Designing a nanobody against uridine kinase from Flavobacteriales

This site posed a mixed chemical problem. It combined greasy side chains, which favor burial, with charged groups and exposed backbone, which need polar partners when they lose their water. The target was uridine kinase from Flavobacteriales, possibly just one domain of it, and the binder was a nanobody. Nothing was measured for binding: all structures and outcomes here came from computer prediction.

Target sequence: MEIKTKIIGISGASASGKTSASKKVINSLNQENTLLISQDCYYKNYNHLSFEQRNHQNFDHPDSLDLRLLETHIKSLQTGIAVDQPIYDFSSHLRQNKTNKIFPKKIIIIEGTLIFSQNFLRQLFDMTIYVDLNQKECLERRIIRDFHERGRSKESILDQYQKTVKPMFEKFVLPGKLYADLIIPGIDNDKEITKIIEYLQEI

Starting nanobody: QVQLQESGGGLVQAGGSLRLSCAASGSFSLLFRMGWYRQAPGKQREFVAISSDSFPEYAGSVKGRFTISRDNAKNTVYLQMNSLEPEDTAVYYCNVRMLGKDYWGQGTQVTVSA

The predicted pose of the binder on its target:
């Protein structure tokens, strides 16, 4: 009996809890049979641009990501072919010369904010999960993170939110909620995560 | 498979209220999404509301007037429609989404007279 690879998409807004949910799911599964792929590895390599030019790219727009490469890698893994996953350096906004070789697994989880934004990616998923948290809480979490971890002022964080983050979320991320098979909360989600794990263990 | 049975439609005067219900029957092996769509004469089916375990979503035209709720023990979703307007006249369809597939009821007519 051939066992078909299952592709699971987990999406949601930045700071919604999607990464935490993805980690809860993968950590409860047999690591020999599962693979986690983060969208964040697939930012475009703008090595022909200066640092200043790269730093000013709109990273909340799908055009910032090499989503066709992600599509290609998912399809190769589904057919039993290993791929060289990019390693992205967020401090320089460049891909490293080194890559991470990843191998086919029975269950592949794709996690990212923009993975439901493109029809050609949505068509690859056997199950789509949207992790939901109201936008006021997402913004509060983002302010705390960016202030403490990235040294940004609250005023700067709010300005970027209004000008780019919110419009890009509304245009490209939020529609994923309507595309998703499941919508789960970003917090207090142990019941929902347990049901997802039970489903995945049956396949 | 999933079978859907809507009820609660009818004729109501503007400003009035109706409550739609949709009972889903069948085998459910995972969390599934339930919702309501509507189709006015000569128009395409449009989103009205979706229920989930966390946060409902509404079309902008019905926010504040319609409320979706769900009884998970009965696999039943409800749509409370208040402050109805003639523009709400449509066939209302129950929807269940499960594992990439949409299931639809036969619809229930809501008619709002001026």

Numbering ran sequentially along each chain, without an antibody scheme. The starting nanobody, the first lead, placed CDR1 Leu30 and Leu31 against the target's helical Lys195. Its Arg33 and CDR3 Arg97 hydrogen-bonded to the target backbone between Leu178 and Ala180, while CDR2 lay by the target's Asp132, Lys177 and Ile183.

Variant 1. With tyrosine in place of Leu30 and methionine in place of Arg33, the predicted effect was negative. No reliable pose emerged. Methionine's side chain could not donate Arg33's hydrogen bonds to the target's Leu178 and Ala180, a plausible cost, though the tyrosine may also have contributed.

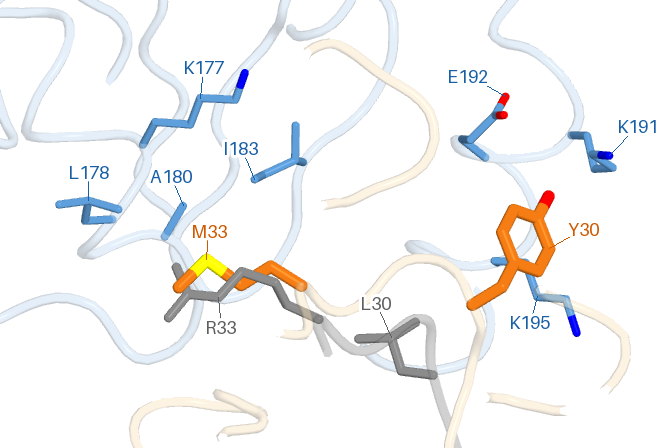
Tyr30 and Met33 near target Leu178, Ala180 and Lys195, with old side chains gray, new ones orange and target residues blue. Here and below, any dashes link polar atoms that lie close in one sampled model; the text goes by what most predictions agree on, which may be fewer bonds.

Variant 2. Isoleucine in place of Phe55 and tyrosine in place of Gly100 were computed to be unfavorable, and the binder's placement became uncertain. Phe55 had rested on the target's Asp132 and Leu133. Gly100 had bonded through its backbone to the target's Asp181, where a large ring may have been hard to fit.

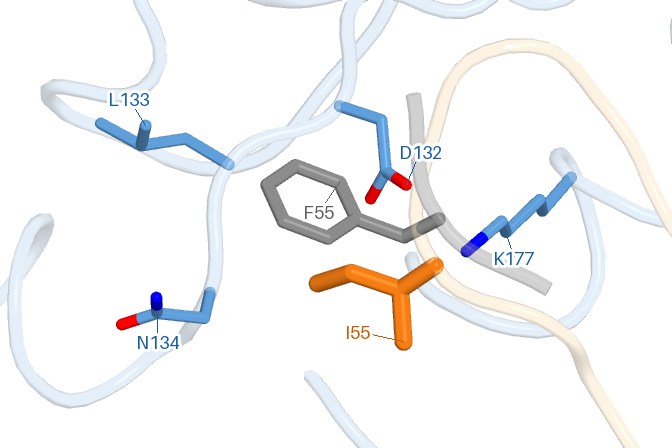
Isoleucine in place of Phe55, with target Asp132, Leu133 and Asn134.

Variant 3. Isoleucine in place of Leu30, with tyrosine in place of CDR2 Ser52, was predicted to destabilize the complex. No dependable structure resulted. Ser52 had sat against the target's Ile183, so crowding there was a possible cause.

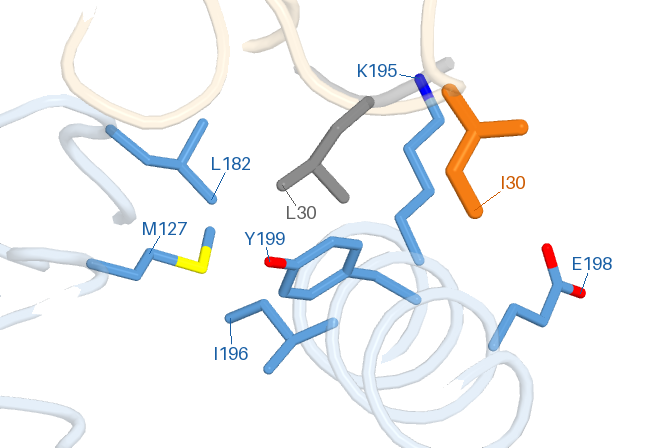
Isoleucine in place of Leu30, with target Leu182, Lys195 and Tyr199.

Variant 4. Valine in place of Ser52 and isoleucine in place of Arg97 had a strongly negative predicted effect, leaving the pose unresolved. Arg97 had hydrogen-bonded to the backbone of target Tyr179 and formed a salt bridge with Asp181. A hydrocarbon side chain could do neither.

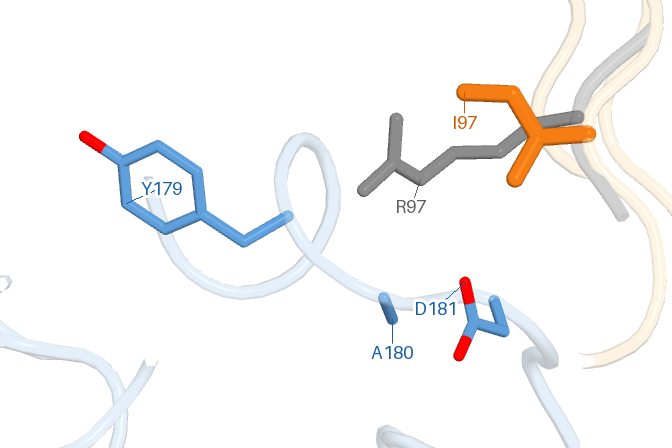
Isoleucine in place of Arg97, with target Tyr179, Ala180 and Asp181.

Variant 5. Threonine in place of Arg33 and asparagine in place of CDR3 Leu99 were predicted to stabilize the complex, and this became the current lead. Thr33 bonded to the backbone of target Ala180 and Asp181, including a main-chain pairing with Asp181. Where Leu99 had only leaned on the target's Tyr199, Asn99 hydrogen-bonded to it and made a backbone bond to Asp181. Shorter polar side chains may have let the backbones approach, though neither mutation was tested alone.

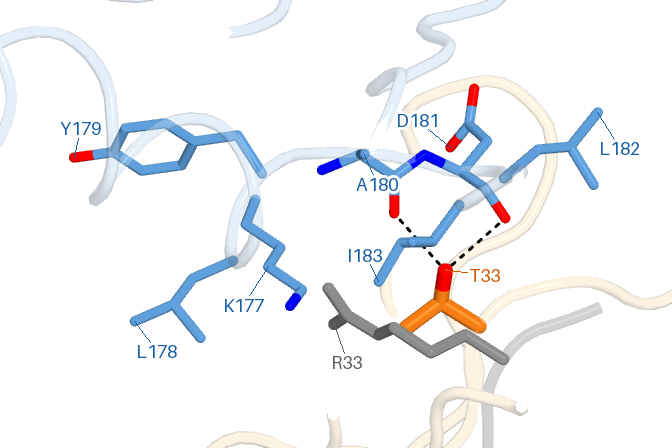
Threonine in place of Arg33, with target Leu178, Ala180 and Asp181.

Variant 6. For arginine in place of Thr33 and tyrosine in place of Phe55, the predicted effect was negative. Arg33 kept the main-chain pairing with target Asp181 but traded threonine's other bonds for one to Leu178. Tyr55 touched only the target's Asp132, giving up Phe55's contacts with Leu133, Asn134 and Lys177. Either change could have mattered.

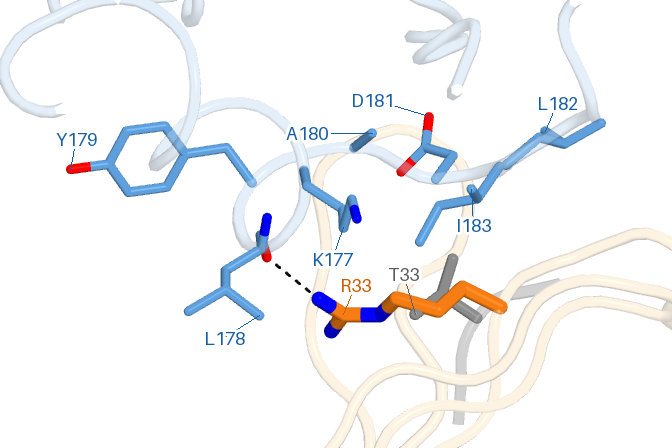
Arginine in place of Thr33, with target Leu178, Asp181 and Ile183.

Variant 7. Isoleucine in place of both Thr33 and Arg97 was computed to be highly unfavorable, with no trustworthy pose. Isoleucine branches like threonine but lacks its hydroxyl. The pair probably deprived the target backbone from Tyr179 to Asp181 of polar partners.

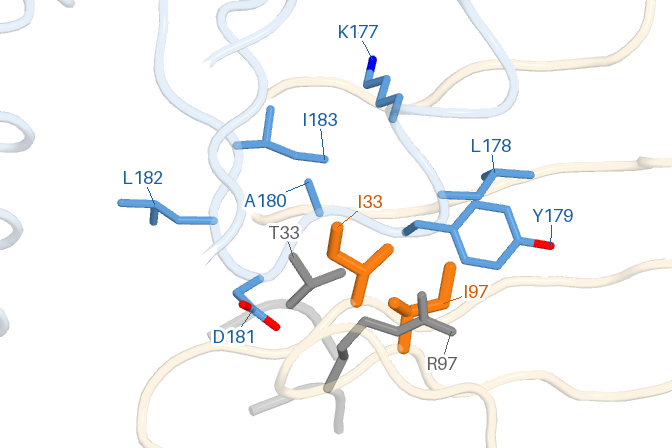
Isoleucine in place of Thr33 and Arg97, with target Tyr179, Ala180 and Asp181.

Variant 8. Arginine in place of Leu30 and isoleucine in place of CDR1 Phe32 were predicted to destabilize the complex severely. The binder found no settled position. In the current lead, Leu30 lay among the target's Met127, Leu182, Lys195, Ile196 and Tyr199, a largely greasy patch likely to resist a positive charge. Phe32 had covered the target's Asp181 and Leu182.

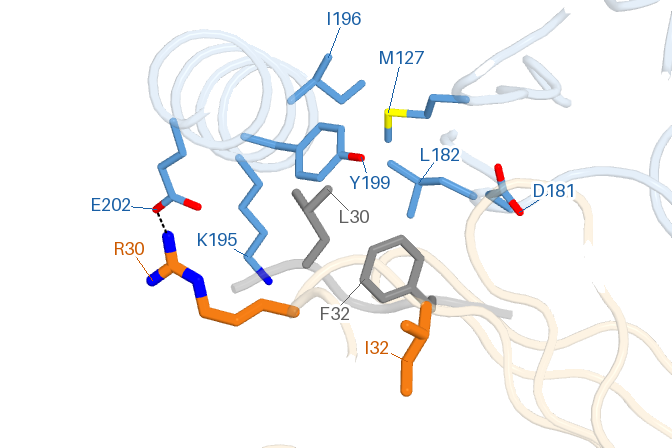
Arg30 and Ile32 in place of leucine and phenylalanine, with target Leu182, Lys195 and Ile196.

Variant 9. With aspartate in place of Leu30 and glycine in place of CDR2 Glu57, the predicted effect was strongly negative and the pose indeterminate. A negative charge probably suited the greasy patch no better, and glycine could not maintain Glu57's salt bridge to the target's Lys177.

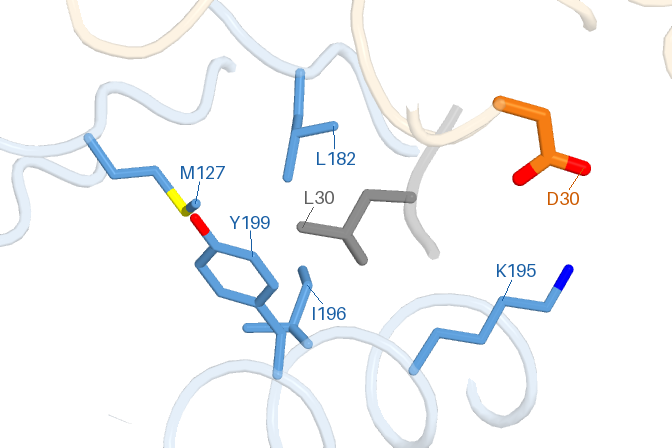
Aspartate in place of Leu30, overlaid on the earlier pose with target Met127, Leu182 and Ile196.

Variant 10. Proline in place of Leu30 and asparagine in place of Thr33 were computed to be unfavorable. Pro30 made no lasting contact, although the binder's Leu31 took over part of the patch. Asn33 still bonded to the target's Asp181 backbone but not to Ala180, and CDR2 lost contacts with the target's Leu178, Asn134 and Lys177.

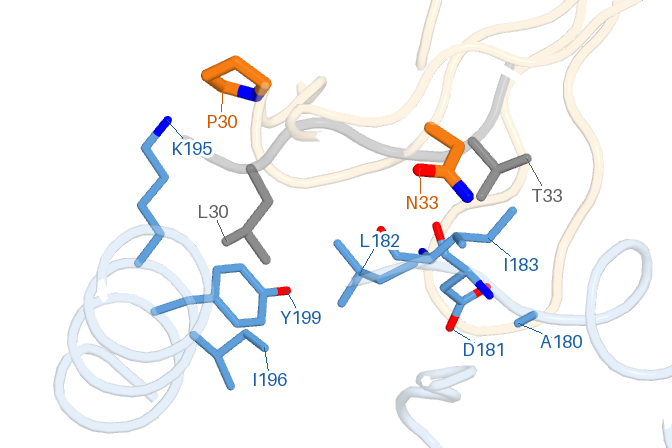
Pro30 and Asn33 in place of leucine and threonine, with target Ala180, Asp181 and Lys195.

Variant 11. Glutamine in place of Arg97, with tyrosine in place of Gly100, had a large negative predicted effect. No reliable complex was modelled. Glutamine was polar but lacked arginine's charge and reach toward the target's Tyr179 and Asp181, while tyrosine may again have crowded CDR3.

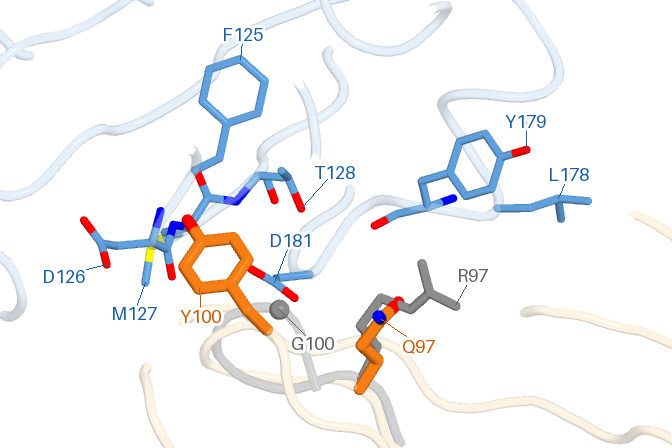
Gln97 and Tyr100 in place of arginine and glycine, overlaid on the earlier pose with target Phe125, Tyr179 and Asp181.

Variant 12. Methionine in place of both Leu31 and Phe32 was predicted to destabilize the complex greatly. Met31 reached the target's Leu182, Lys195 and Ile196, but the binder's Leu30 lost the latter two. Met32 only grazed the target's Asp181, where Phe32 had packed on it and Leu182. The new contacts apparently did not repay these losses.

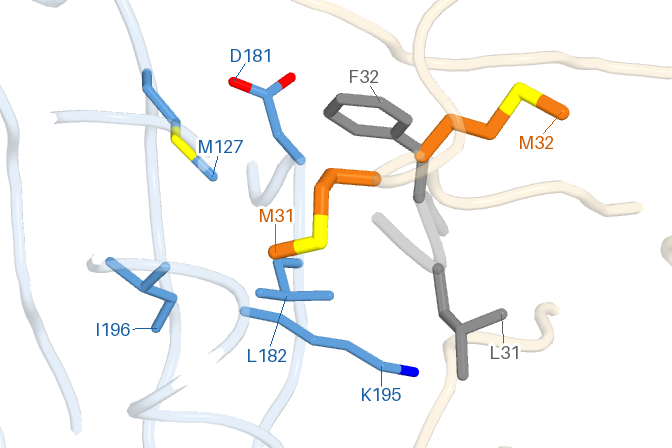
Methionine in place of Leu31 and Phe32, with target Asp181, Leu182 and Ile196.

Variant 13. Phenylalanine in place of Leu31 and alanine in place of Gly100 were computed to be highly favorable, making this the current lead. Leu31 had merely brushed the target's Leu182, whereas Phe31 spread across Met127, Leu182, Lys195, Ile196 and Tyr199, largely taking over from the binder's Leu30. Ala100 kept the backbone bond to target Asp181 and added packing on Phe125 and Asp126. A broad ring and a small methyl plausibly each filled available space.

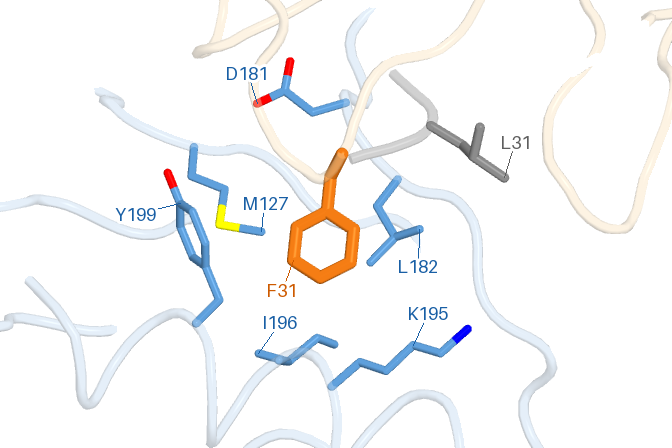
Phenylalanine in place of Leu31, with the old binder overlaid on the new pose beside target Met127, Leu182 and Tyr199.

Variant 14. For leucine in place of Ser52 and proline in place of CDR3 Lys101, the predicted effect was strongly negative, with no convincing pose. The old residues had only skimmed the target's Ile183 and Asp181, respectively, so lost contacts explained little. Leucine may have been too bulky, or proline may have distorted the loop.

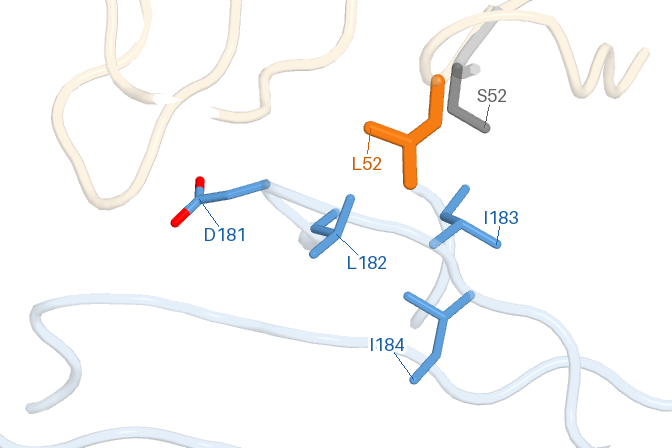
Leucine in place of Ser52, overlaid on the earlier pose with target Leu182, Ile183 and Ile184.

Variant 15. Leucine in place of Ser52 and phenylalanine in place of Arg97 were computed to be very unfavorable. The pose was again uncertain. A phenyl ring could not reproduce Arg97's hydrogen bond to the target's Tyr179, although leucine remained an equal suspect.

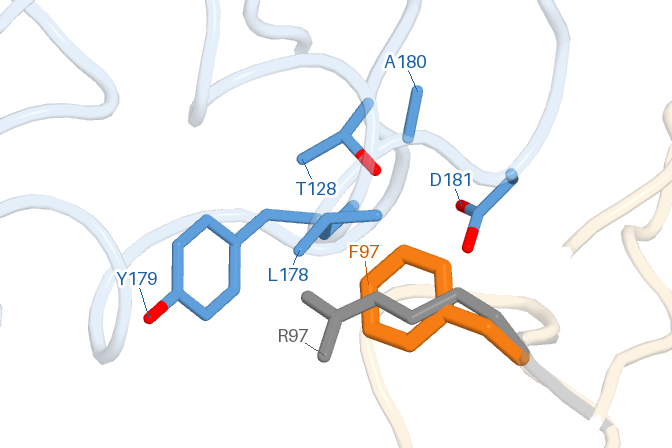
Phenylalanine in place of Arg97, overlaid on the earlier pose with target Tyr179 and Asp181.

Variant 16. Valine in place of Leu30 and glycine in place of CDR2 Ser54 had a positive predicted effect, and both joined the current lead. Val30 touched the target's Tyr199 as leucine had, and neither residue at position 54 held a steady contact, so the direct contacts did not explain the gain. A small repositioning may have helped: the binder's Ser52 and Thr33 gained bonds to the backbone of target Ile183 and Asp181, respectively, though some other contacts were lost.

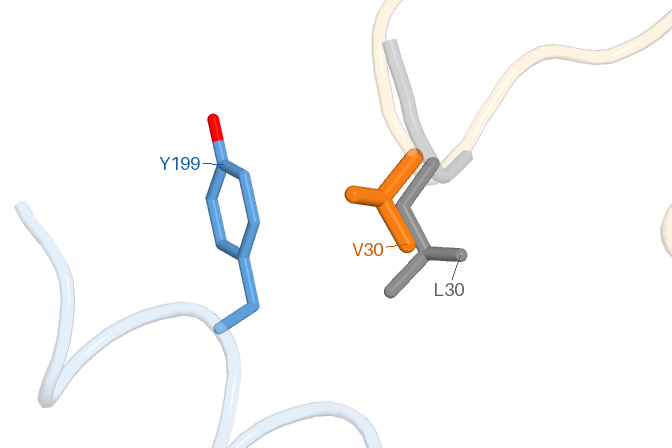
Valine in place of Leu30, with target Tyr199.

Variant 17. Leucine in place of Phe31 and tryptophan in place of Phe55 were predicted to destabilize the complex. Leu31 reached the same target residues as Phe31. Trp55 hydrogen-bonded to the target's Asp132 and packed on Ile183 and Pro185, where Phe55 had by then lost steady contact. The contacts did not account for the decline, though leucine may have filled the patch less completely.

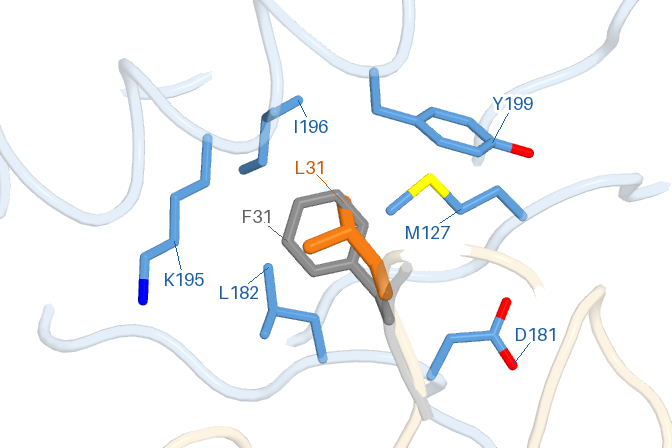
Leucine in place of Phe31, with target Met127, Leu182 and Ile196.

Variant 18. Methionine in place of both Phe31 and Ala100 was computed to be highly unfavorable. Met31 missed the target's Ile196, and Met100 packed on Thr128 instead of Phe125. The binder also lost Thr33's bond to target Ala180 and Arg97's salt bridge to Asp181, suggesting that the flexible side chains had disturbed the polar center.

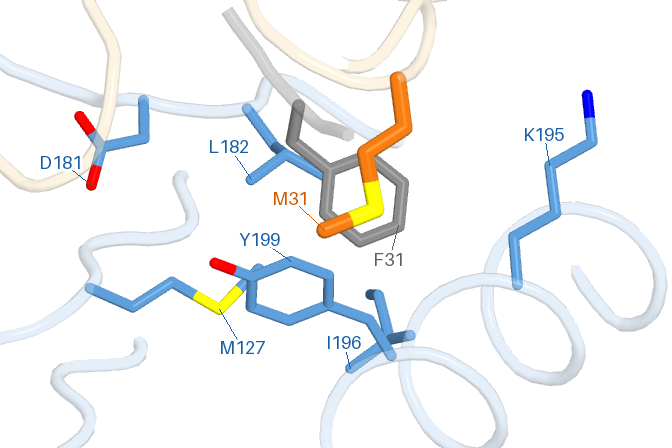
Methionine in place of Phe31, with target Leu182, Ile196 and Tyr199.

The best design overall was variant 16, which carried Val30, Phe31, Thr33, Gly54, Asn99 and Ala100. It was computed to be far more favorable than the start, with a confidently modelled interface.

Final nanobody: QVQLQESGGGLVQAGGSLRLSCAASGSFSVFFTMGWYRQAPGKQREFVAISSDGFPEYAGSVKGRFTISRDNAKNTVYLQMNSLEPEDTAVYYCNVRMNAKDYWGQGTQVTVSA

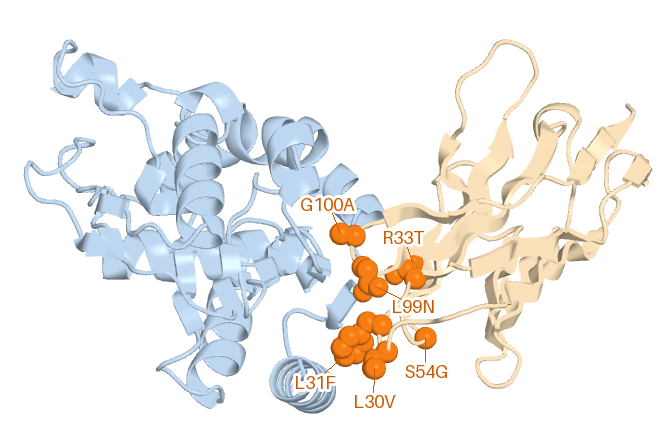
The final complex, with the target pale blue, the binder pale orange and side chains that differ from the start as orange spheres.

The predictions favored a binder that paired polar groups with the target's backbone from Tyr179 to Ile183 and covered the greasy patch beside it. On the binder, that meant threonine at 33 for Ala180 and Asp181, arginine at 97 for Tyr179 and Asp181, and a small serine at 52 for Ile183. Phenylalanine at 31 suited the patch around the target's Met127, Leu182 and Ile196, with a modest hydrophobic residue at 30 and alanine at 100. At the edges, the binder's Phe47 packed on target Leu178, while its Asp53 and Glu57 paired with Lys195 and Lys177.

The predictions disfavored variants that replaced Arg97 or Phe32, put charge or proline at 30, enlarged Ser52, or put anything bulkier than alanine at 100. Because every mutation came with a partner, these preferences remained inferences about individual positions.